Nanobody design against a YhcH/YjgK/YiaL family protein

A phenylalanine on a beta strand marked the site, with a tyrosine beside it and several acidic side chains around it. The target was a YhcH/YjgK/YiaL family protein from Actinomycetes, and the binder was a nanobody of 126 residues. All structures and outcomes here were computed predictions, and none was tested experimentally.

Target sequence: MIIDTLDHRSRYADIPGLAEILDTIMGLGTDVEPGTIELAEEIGAVNIFSYDAADPEVKTQFEAHRRFADVHVVLEGEETIKLAALDALTPATEFDEETDFGLHKGPTTVTVNLQPGWFVVAFPNDAHLPGVWTDGPSRVLKAVGKLRVA

Starting nanobody: QVQLQESGGGLVQAGGSLTLSCAVSGLISSINGMGWFRQAPGKEREFVAAINWSSGKTYYTDSVKGRFTISRDNAKNTVFLQMNSLKPEDTAVYYCAASRNKNRYGVRQDYMYQYWGQGTQVTVSS

A model of the two together, with the target as the first chain:
């Protein structure tokens, strides 16, 4: 996993496609409309959406992906993202190859307060539970890059 | 804006069937996918089924495969969930949701959906 500020993104220039994802996200204003920005096939896409962060006592399952790494950037507001090593968790669902998605249960290892100016990269072994609130209910405008790794 | 209104919930005996409907109005041209989610009291909201708006491709959670069918009627801007062989564990509030995002790799994640209905109760008695 990577947890860093956007100002330090040059540290990760050796990760193919990550700079393209982050540069796309950094070009977004807080007035951006929800939707999908498609990049080159070998790179991936950027999804833009907004939501009310969920109660961390209610939302407890981790998601994982095999074909993509997730690149999480909050454009406005804040959220908590929880992470754990995938092999330390128990599957809650069968993995769905068509949607590149599975849910997992177990203990949190890493907790991040994700604010504007930061990014998190969750690789396939980095199970993640995004979108829970930090200090009570809050609205979040978010970009999630889907960076192809397989 | 997009508005969603569910209907068709109710009480049914185990082994029975129900059809849920979701009427879609407003800026429909902005929608790329539709889904059904459900939430039992004190539990996490979980994905049930989704349909890609243009291709008609469908997706299901494992526990409903072979029992539930999502479909749509383009002429009426309505999405359906046909629920057969209902079990007590299917008891929940069912929500219709709509997404402006391209759905393939986010279809199962509730935060990828911008528009939500009010929910309709489904109760399955043993």
């Amino acid at each position: 996993m990577i947890i860093d500020t956007l100002d330090h993104r040059s540290r990760y220039a050796d990760i193919p496609g990550l700079a393209e994802i982050l540069d796309t996200i950094m070009g977004l204003g807080t007035d951006v409309e929800p939707g999908t920005i498609e990049l080159a096939e070998e790179i991936g896409a950027v999804n833009i959406f907004s939501y009310d962060a969920a109660d961390p006592e209610v939302k407890t399952q981790f998601e994982a992906h095999r074909r993509f790494a997730d690149v999480h950037v909050v454009l406005e507001g804040e959220e908590t993202i929880k992470l754990a090593a995938l092999d330390a968790l128990t599957p809650a669902t069968e993995f769905d190859e068509e949607t590149d998605f599975g849910l997992h249960k177990g203990p949190t290892t890493v907790t991040v307060n994700l604010q504007p100016g930061w990014f998190v990269v969750a690789f396939p072994n980095d199970a993640h539970l995004p979108g829970v609130w930090t200090d009570g209910p809050s609205r979040v405008l978010k970009a999630v890059g889907k960076l192809r790794v397989a | 804006q997009v508005q969603l209104q569910e209907s068709g919930g109710g009480l049914v005996q185990a082994g029975g069937s129900l059809t849920l409907s979701c009427a879609v109005s407003g800026l429909i041209s902005s929608i790329n996918g539709m889904g059904w989610f459900r939430q039992a009291p004190g539990k996490e909201r979980e994905f049930v089924a989704a349909i890609n708006w243009s291709s008609g491709k469908t997706y299901y959670t494992d526990s409903v495969k072979g029992r539930f069918t999502i479909s749509r009627d383009n002429a009426k801007n309505t999405v359906f969930l046909q629920m057969n062989s209902l079990k007590p564990e299917d008891t929940a509030v069912y929500y219709c949701a709509a997404s402006r995002n391209k759905n393939r790799y986010g279809v199962r994640q509730d935060y990828m959906y911008q528009y939500w209905g009010q929910g309709t109760q489904v109760t399955v008695s043993s």

Numbering ran sequentially along each chain, with no antibody scheme. Every change was made in the nanobody, and each step was built on and compared with the reference, the best design so far. The starting design, which met the target mainly through CDR3, was the first reference.

Step 1, Tyr105Lys/Asp110Gly, caused a large decrease in predicted affinity. In CDR3, Tyr105 had packed against target Phe68, Thr99 and Asp100, while Asp110 only grazed target Lys59. The variant could not be placed reliably. Losing the ring was a plausible cause, although glycine could also have loosened the loop.

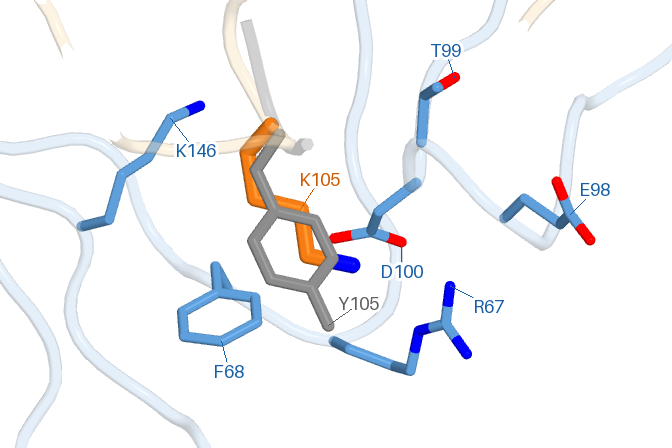
Tyr105Lys near target Phe68, Thr99 and Asp100, with the old side chain gray, the new one orange and target residues blue. Each close-up shows one of several predicted models, with close polar atoms joined by dashes; the discussion ignores those that don't recur across predictions.

Step 2, Lys57Tyr/Gln109Lys, gave a much poorer predicted binder. Lys57 in CDR2 had formed a salt bridge with target Glu98, and Gln109 in CDR3 had hydrogen bonded to target Glu63 and rested on Phe101. Tyrosine could not supply the lost charge, but with no dependable model of the complex, the two effects could not be separated.

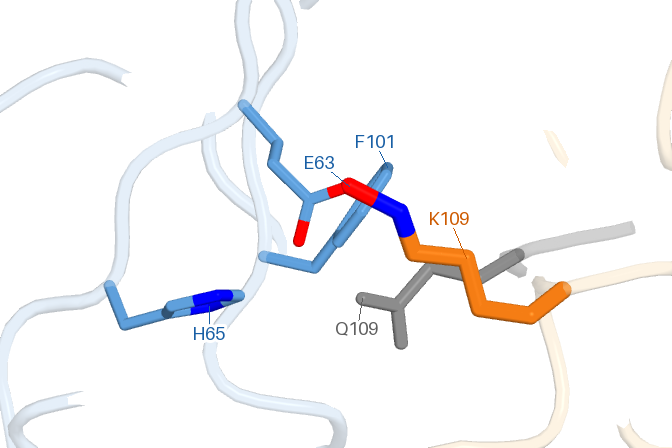
Gln109Lys with target Glu63, His65 and Phe101.

Step 3, Tyr59Asn/Tyr111Phe, weakened the modelled interaction. In CDR2, Asn59 traded packing on target Glu98 and Thr99 for hydrogen bonds to Asp96 and Glu98. In CDR3, Phe111 still lay against target Phe49 and Tyr51 but lacked the hydroxyl that had bonded to Glu63. Binder Arg104 and Arg108 also lost hydrogen bonds, so the new polar contacts apparently did not cover the losses.

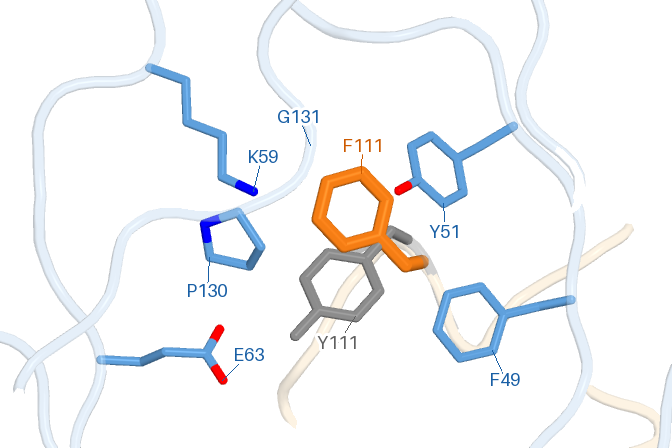
Tyr111Phe among target Phe49, Tyr51, Lys59 and Glu63.

With step 4, Val107Ala/Met112Leu, predicted affinity increased. Both positions were in CDR3. Ala107 gave up valine's contact with target Thr99, while Leu112 packed on target Asn47 and Phe49 as methionine had. Binder Arg104 left an unfavorable spot near target Arg67 and formed salt bridges with Glu38 and Glu41, although it now lay near Arg148. The gain may have come from this resettling of the loop. The variant became the reference.

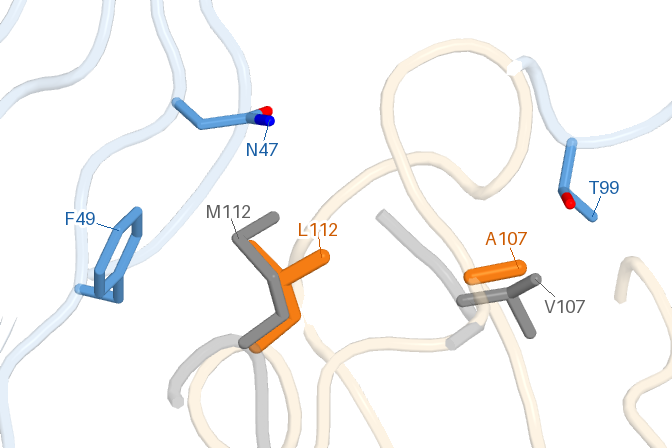
Met112Leu and Val107Ala with target Asn47, Phe49 and Thr99.

Step 5, Tyr59Asp/Tyr105Arg, was far inferior by the score and yielded no trustworthy binding position. In the new reference, Tyr105 lay against target Thr36, Glu38, Ala45, Phe68 and Lys146, with a hydrogen bond to Glu38 and another from its backbone to Asn47. Arginine probably suited this partly nonpolar spot beside a lysine poorly. Asp59 also put a negative charge where tyrosine had touched an acidic target loop.

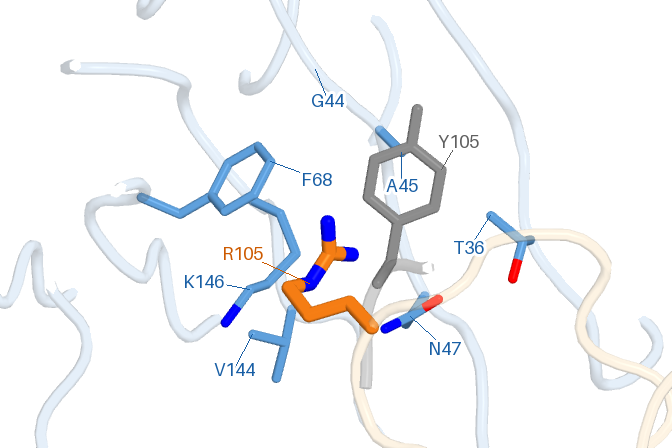
Tyr105Arg, overlaid on the earlier design's pose, with target Thr36, Ala45, Phe68 and Lys146.

Step 6, Arg108Ala/Gln109Arg, left predicted affinity about the same. Ala108 in CDR3 lost the salt bridge to target Asp96 but still touched Thr99 and Phe101. Arg109 gained a salt bridge to target Glu63, at the price of approaching the like charge of Lys59. These effects may have cancelled, and the reference stood.

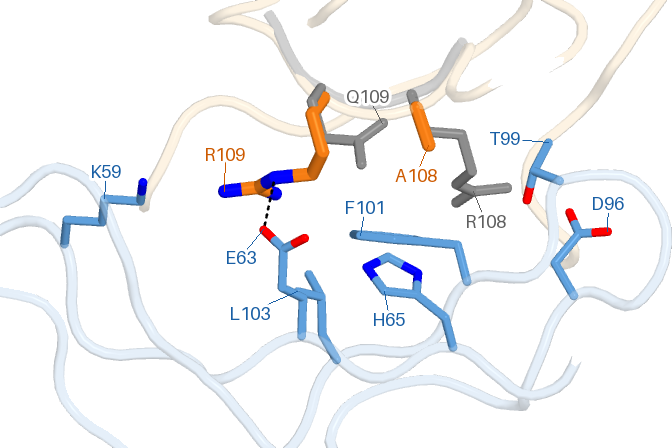
Gln109Arg and Arg108Ala with target Lys59, Glu63, Asp96 and Phe101.

Step 7, Tyr105Phe/Leu112Ile, was expected to be a much weaker binder, and its placement was uncertain. Both changes were chemically modest. Phenylalanine removed the hydroxyl available to target Glu38, and isoleucine moved a branch closer to the backbone where leucine had met target Asn47 and Phe49. Either could have spoiled a close fit.

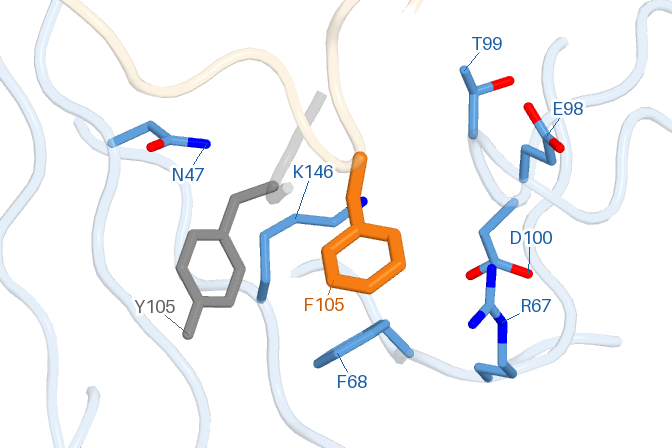
Tyr105Phe with target Asn47, Phe68, Thr99 and Lys146.

In step 8, Lys57Asn/Ala107Asn, the modelled interaction became much weaker. Lys57 had only brushed target Glu98 and Ala107 had made no lasting contact, and the asparagines did little more. Binder Tyr111 lost its hydrogen bond to target Glu63, but the contacts did not explain so large a drop.

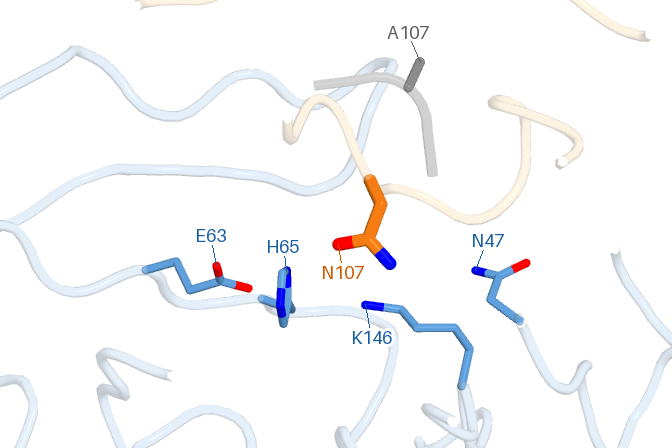
Ala107Asn, with the old binder overlaid on the new pose, near target Asn47, Glu63, His65 and Lys146.

Step 9, Arg104Met/Tyr111Arg, sharply decreased predicted affinity. Neutral Met104 lost the salt bridges to target Glu38 and Glu41, and binder Tyr105 lost its hydrogen bond to Glu38. Arg111 kept the packing on target Phe49 and Tyr51 and paired with Glu63, though close to Lys59. The lost contacts pointed to position 104 as the likelier cause.

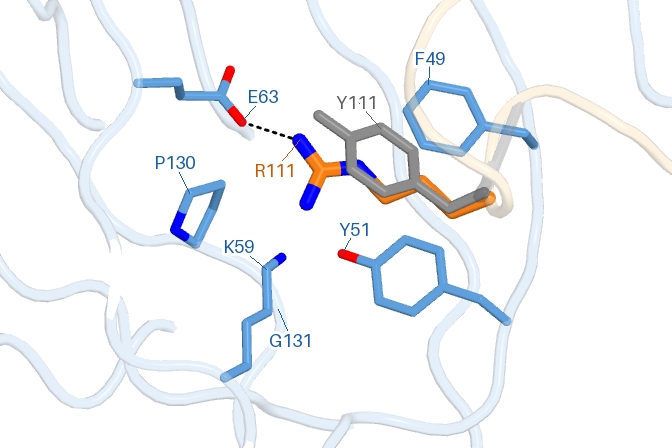
Tyr111Arg with target Phe49, Tyr51, Lys59 and Glu63.

Step 10, Arg108Asn/Tyr111Arg, produced a better predicted binder. Asn108 gave up the salt bridge to target Asp96 but stayed on Thr99 and Phe101. Arg111 lay along target Phe49 and Tyr51 and, in place of tyrosine's bond to Glu63, hydrogen bonded to the backbone of Pro130 and Gly131. Arginine's flat, charged tip suits both aromatic rings and backbone carbonyls, which may have outweighed the nearby target Lys59. Its presence here strengthened the suspicion that Met104 had caused the previous drop. Both changes were carried forward.

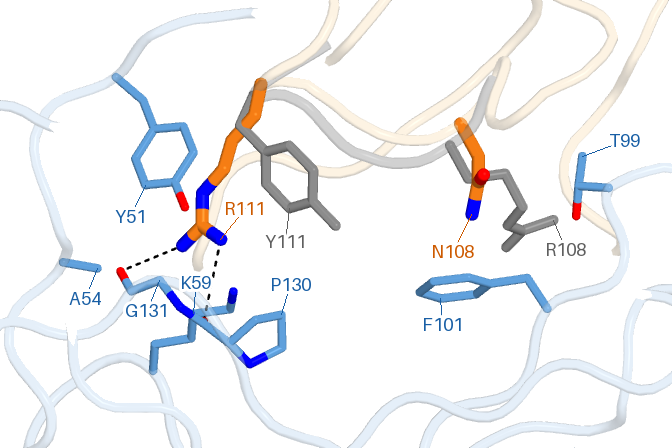
Tyr111Arg and Arg108Asn with target Tyr51, Phe101, Pro130 and Gly131.

Step 11, Tyr59Leu/Arg100Lys, gave a far poorer predicted binder. Leu59 kept contact with target Thr99 and added Asp96. Lys100 in CDR3 retained the charge but lost arginine's salt bridge to target Glu33, and binder Tyr105 again lost its bond to Glu38. Arginine's reach may have helped hold the loop, though the leucine could also have contributed.

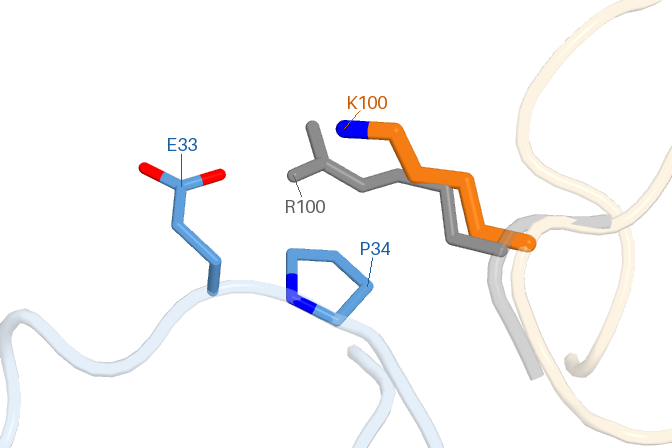
Arg100Lys beside target Glu33 and Pro34.

Step 12, Asn101Ser/Arg104Ile, greatly weakened the modelled interaction and left no reliable pose. Asn101 in CDR3 had hydrogen bonded to target Asn47 and to the backbone of Gly35 and Ile48, a span that serine was probably too short to cover. Isoleucine also removed the charge that had paired with target Glu38 and Glu41.

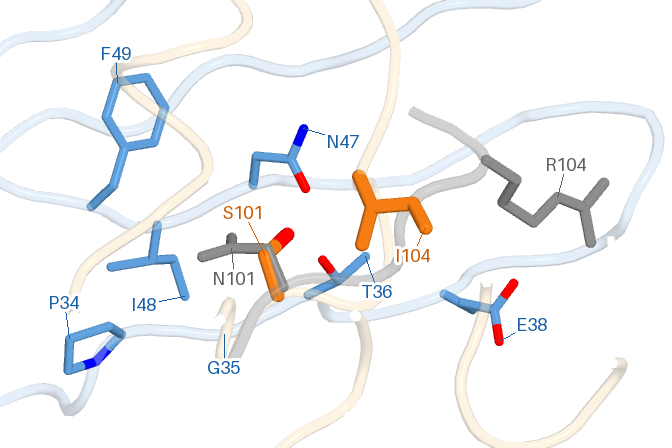
Asn101Ser and Arg104Ile, overlaid on the earlier design's pose, with target Gly35, Glu38, Asn47 and Ile48.

Step 13, Asn52Asp/Lys102Arg, was superior by the score. Position 52 in CDR2 made no sustained target contact with either side chain. In CDR3, Arg102 kept the backbone hydrogen bond and packing at target Thr36, and added packing and a salt bridge with Glu38. That made arginine the more likely source of the gain, although it was not tested alone. This design became the reference.

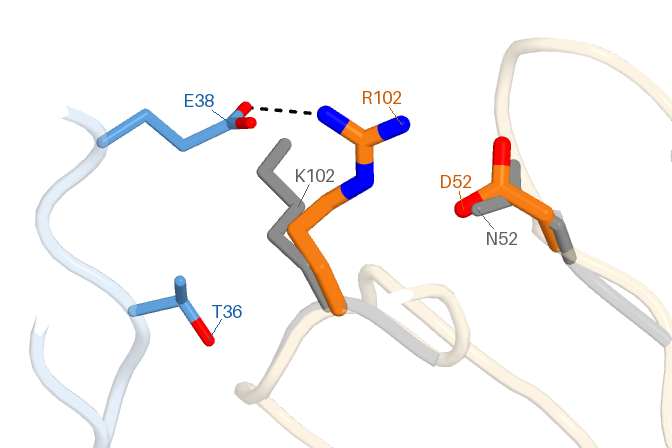
Lys102Arg and Asn52Asp, with target Thr36 and Glu38.

After step 14, Asn101Tyr/Arg102Lys, predicted affinity fell steeply and the complex could not be modelled with confidence. Earlier references had accommodated Lys102, so suspicion fell mainly on Tyr101. Its bulky ring was unlikely to reproduce asparagine's hydrogen bonds to target Gly35, Thr36, Asn47 and Ile48.

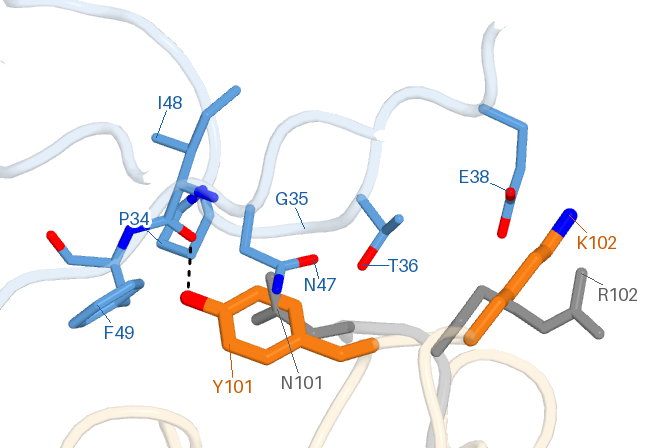
Asn101Tyr and Arg102Lys with target Gly35, Thr36, Glu38 and Ile48.

Step 15, Tyr105Leu/Arg111His, was expected to bind much more weakly. Leu105 retained the backbone bond to target Asn47 and packing on Phe68 and Lys146, but no longer reached Thr36, Glu38 or Ala45. His111 stayed on target Phe49 and Tyr51 without bonding to Gly131. The salt bridges of binder Arg102 and Arg104 also disappeared, suggesting that packing by shorter side chains could not hold the polar network in place.

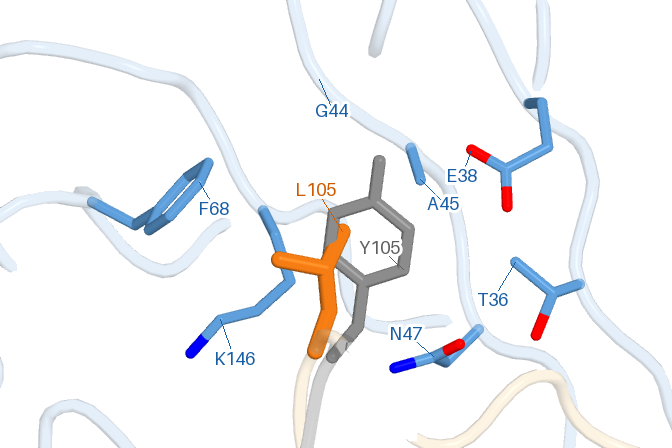
Tyr105Leu with target Thr36, Glu38, Phe68 and Lys146.

Step 16, Arg102Phe/Arg111Thr, ranked far lower as a predicted binder and had no convincing pose. Phenylalanine could not form the salt bridge to target Glu38. Threonine was probably too short to cover target Phe49 and Tyr51 and reach the Gly131 backbone.

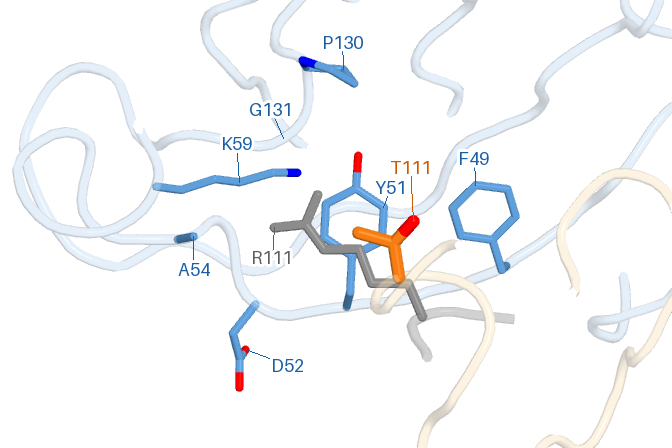
Arg111Thr with target Phe49, Tyr51, Lys59 and Gly131.

Step 17, Tyr105Lys/Arg111Thr, brought a large loss of predicted affinity, again without a dependable placement. Lysine replaced the ring on target Phe68 with a positive charge near Lys146, while threonine removed the long side chain across target Phe49 and Tyr51. Each had appeared in an earlier poor variant, but neither was isolated.

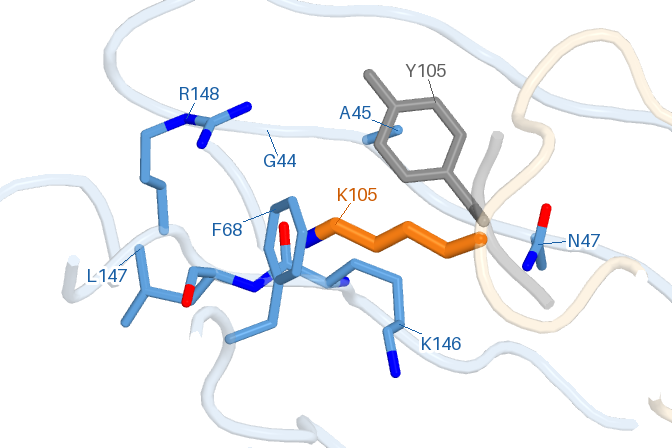
Tyr105Lys, overlaid on the earlier design's pose, with target Ala45, Asn47, Phe68 and Lys146.

Step 18, Asn101Arg/Leu112Ser, made the modelled interaction much weaker and the binding position uncertain. Arginine was probably too long for asparagine's place between target Gly35 and Ile48. Small, polar serine offered little surface for the packing leucine had made on target Asn47 and Phe49.

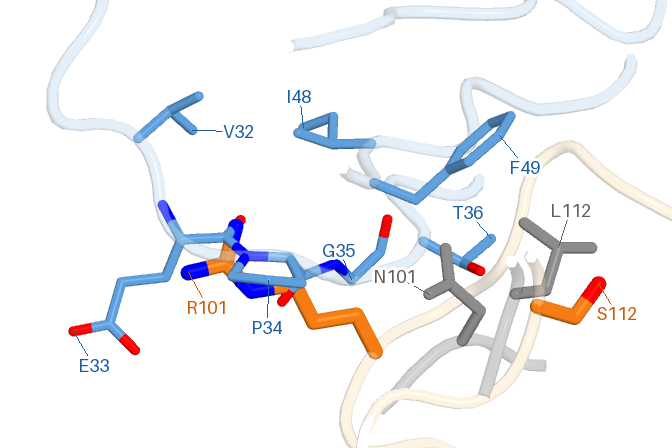
Asn101Arg and Leu112Ser, overlaid on the earlier design's pose, with target Gly35, Thr36, Ile48 and Phe49.

The best design overall came from step 13 and carried Asn52Asp/Lys102Arg/Val107Ala/Arg108Asn/Tyr111Arg/Met112Leu. It was a far better predicted binder than the start, with a confidently modelled interface.

Final nanobody: QVQLQESGGGLVQAGGSLTLSCAVSGLISSINGMGWFRQAPGKEREFVAAIDWSSGKTYYTDSVKGRFTISRDNAKNTVFLQMNSLKPEDTAVYYCAASRNRNRYGANQDRLYQYWGQGTQVTVSS

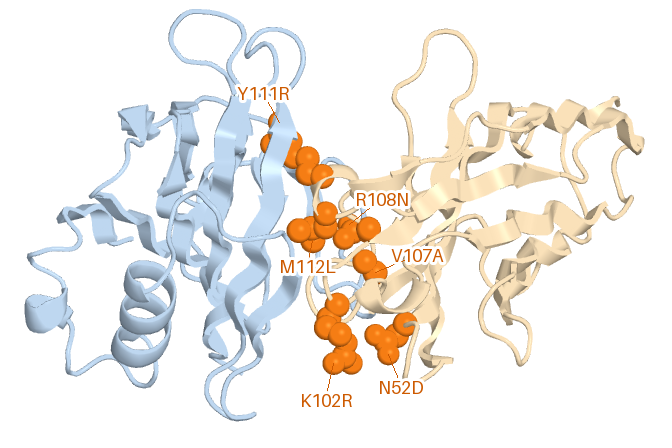
The whole final complex, with the target pale blue, the binder pale orange and side chains that differ from the start as orange spheres.

The predictions favored an interface carried by CDR3, with binder Arg100, Arg102 and Arg104 facing target Glu33, Glu38 and Glu41, respectively. They favored a compact amide, Asn101, against the target backbone at Gly35 and Ile48, and Tyr105 with both a ring for target Phe68 and a hydroxyl for Glu38. Over target Phe49, the preferred pair was Arg111, long enough to reach the Gly131 backbone, and hydrophobic Leu112. Small side chains sufficed at binder positions 107 and 108, and the salt bridge to target Asp96 was dispensable.

The predictions argued against replacing binder Asn101 or Tyr105, removing the positive charge at 102 or 104, or putting histidine or threonine at 111. Variants that altered binder Lys57, Tyr59 or Arg100 also fared poorly, and even conservative swaps were risky. Because all changes came in pairs, these preferences remained inferences about individual residues.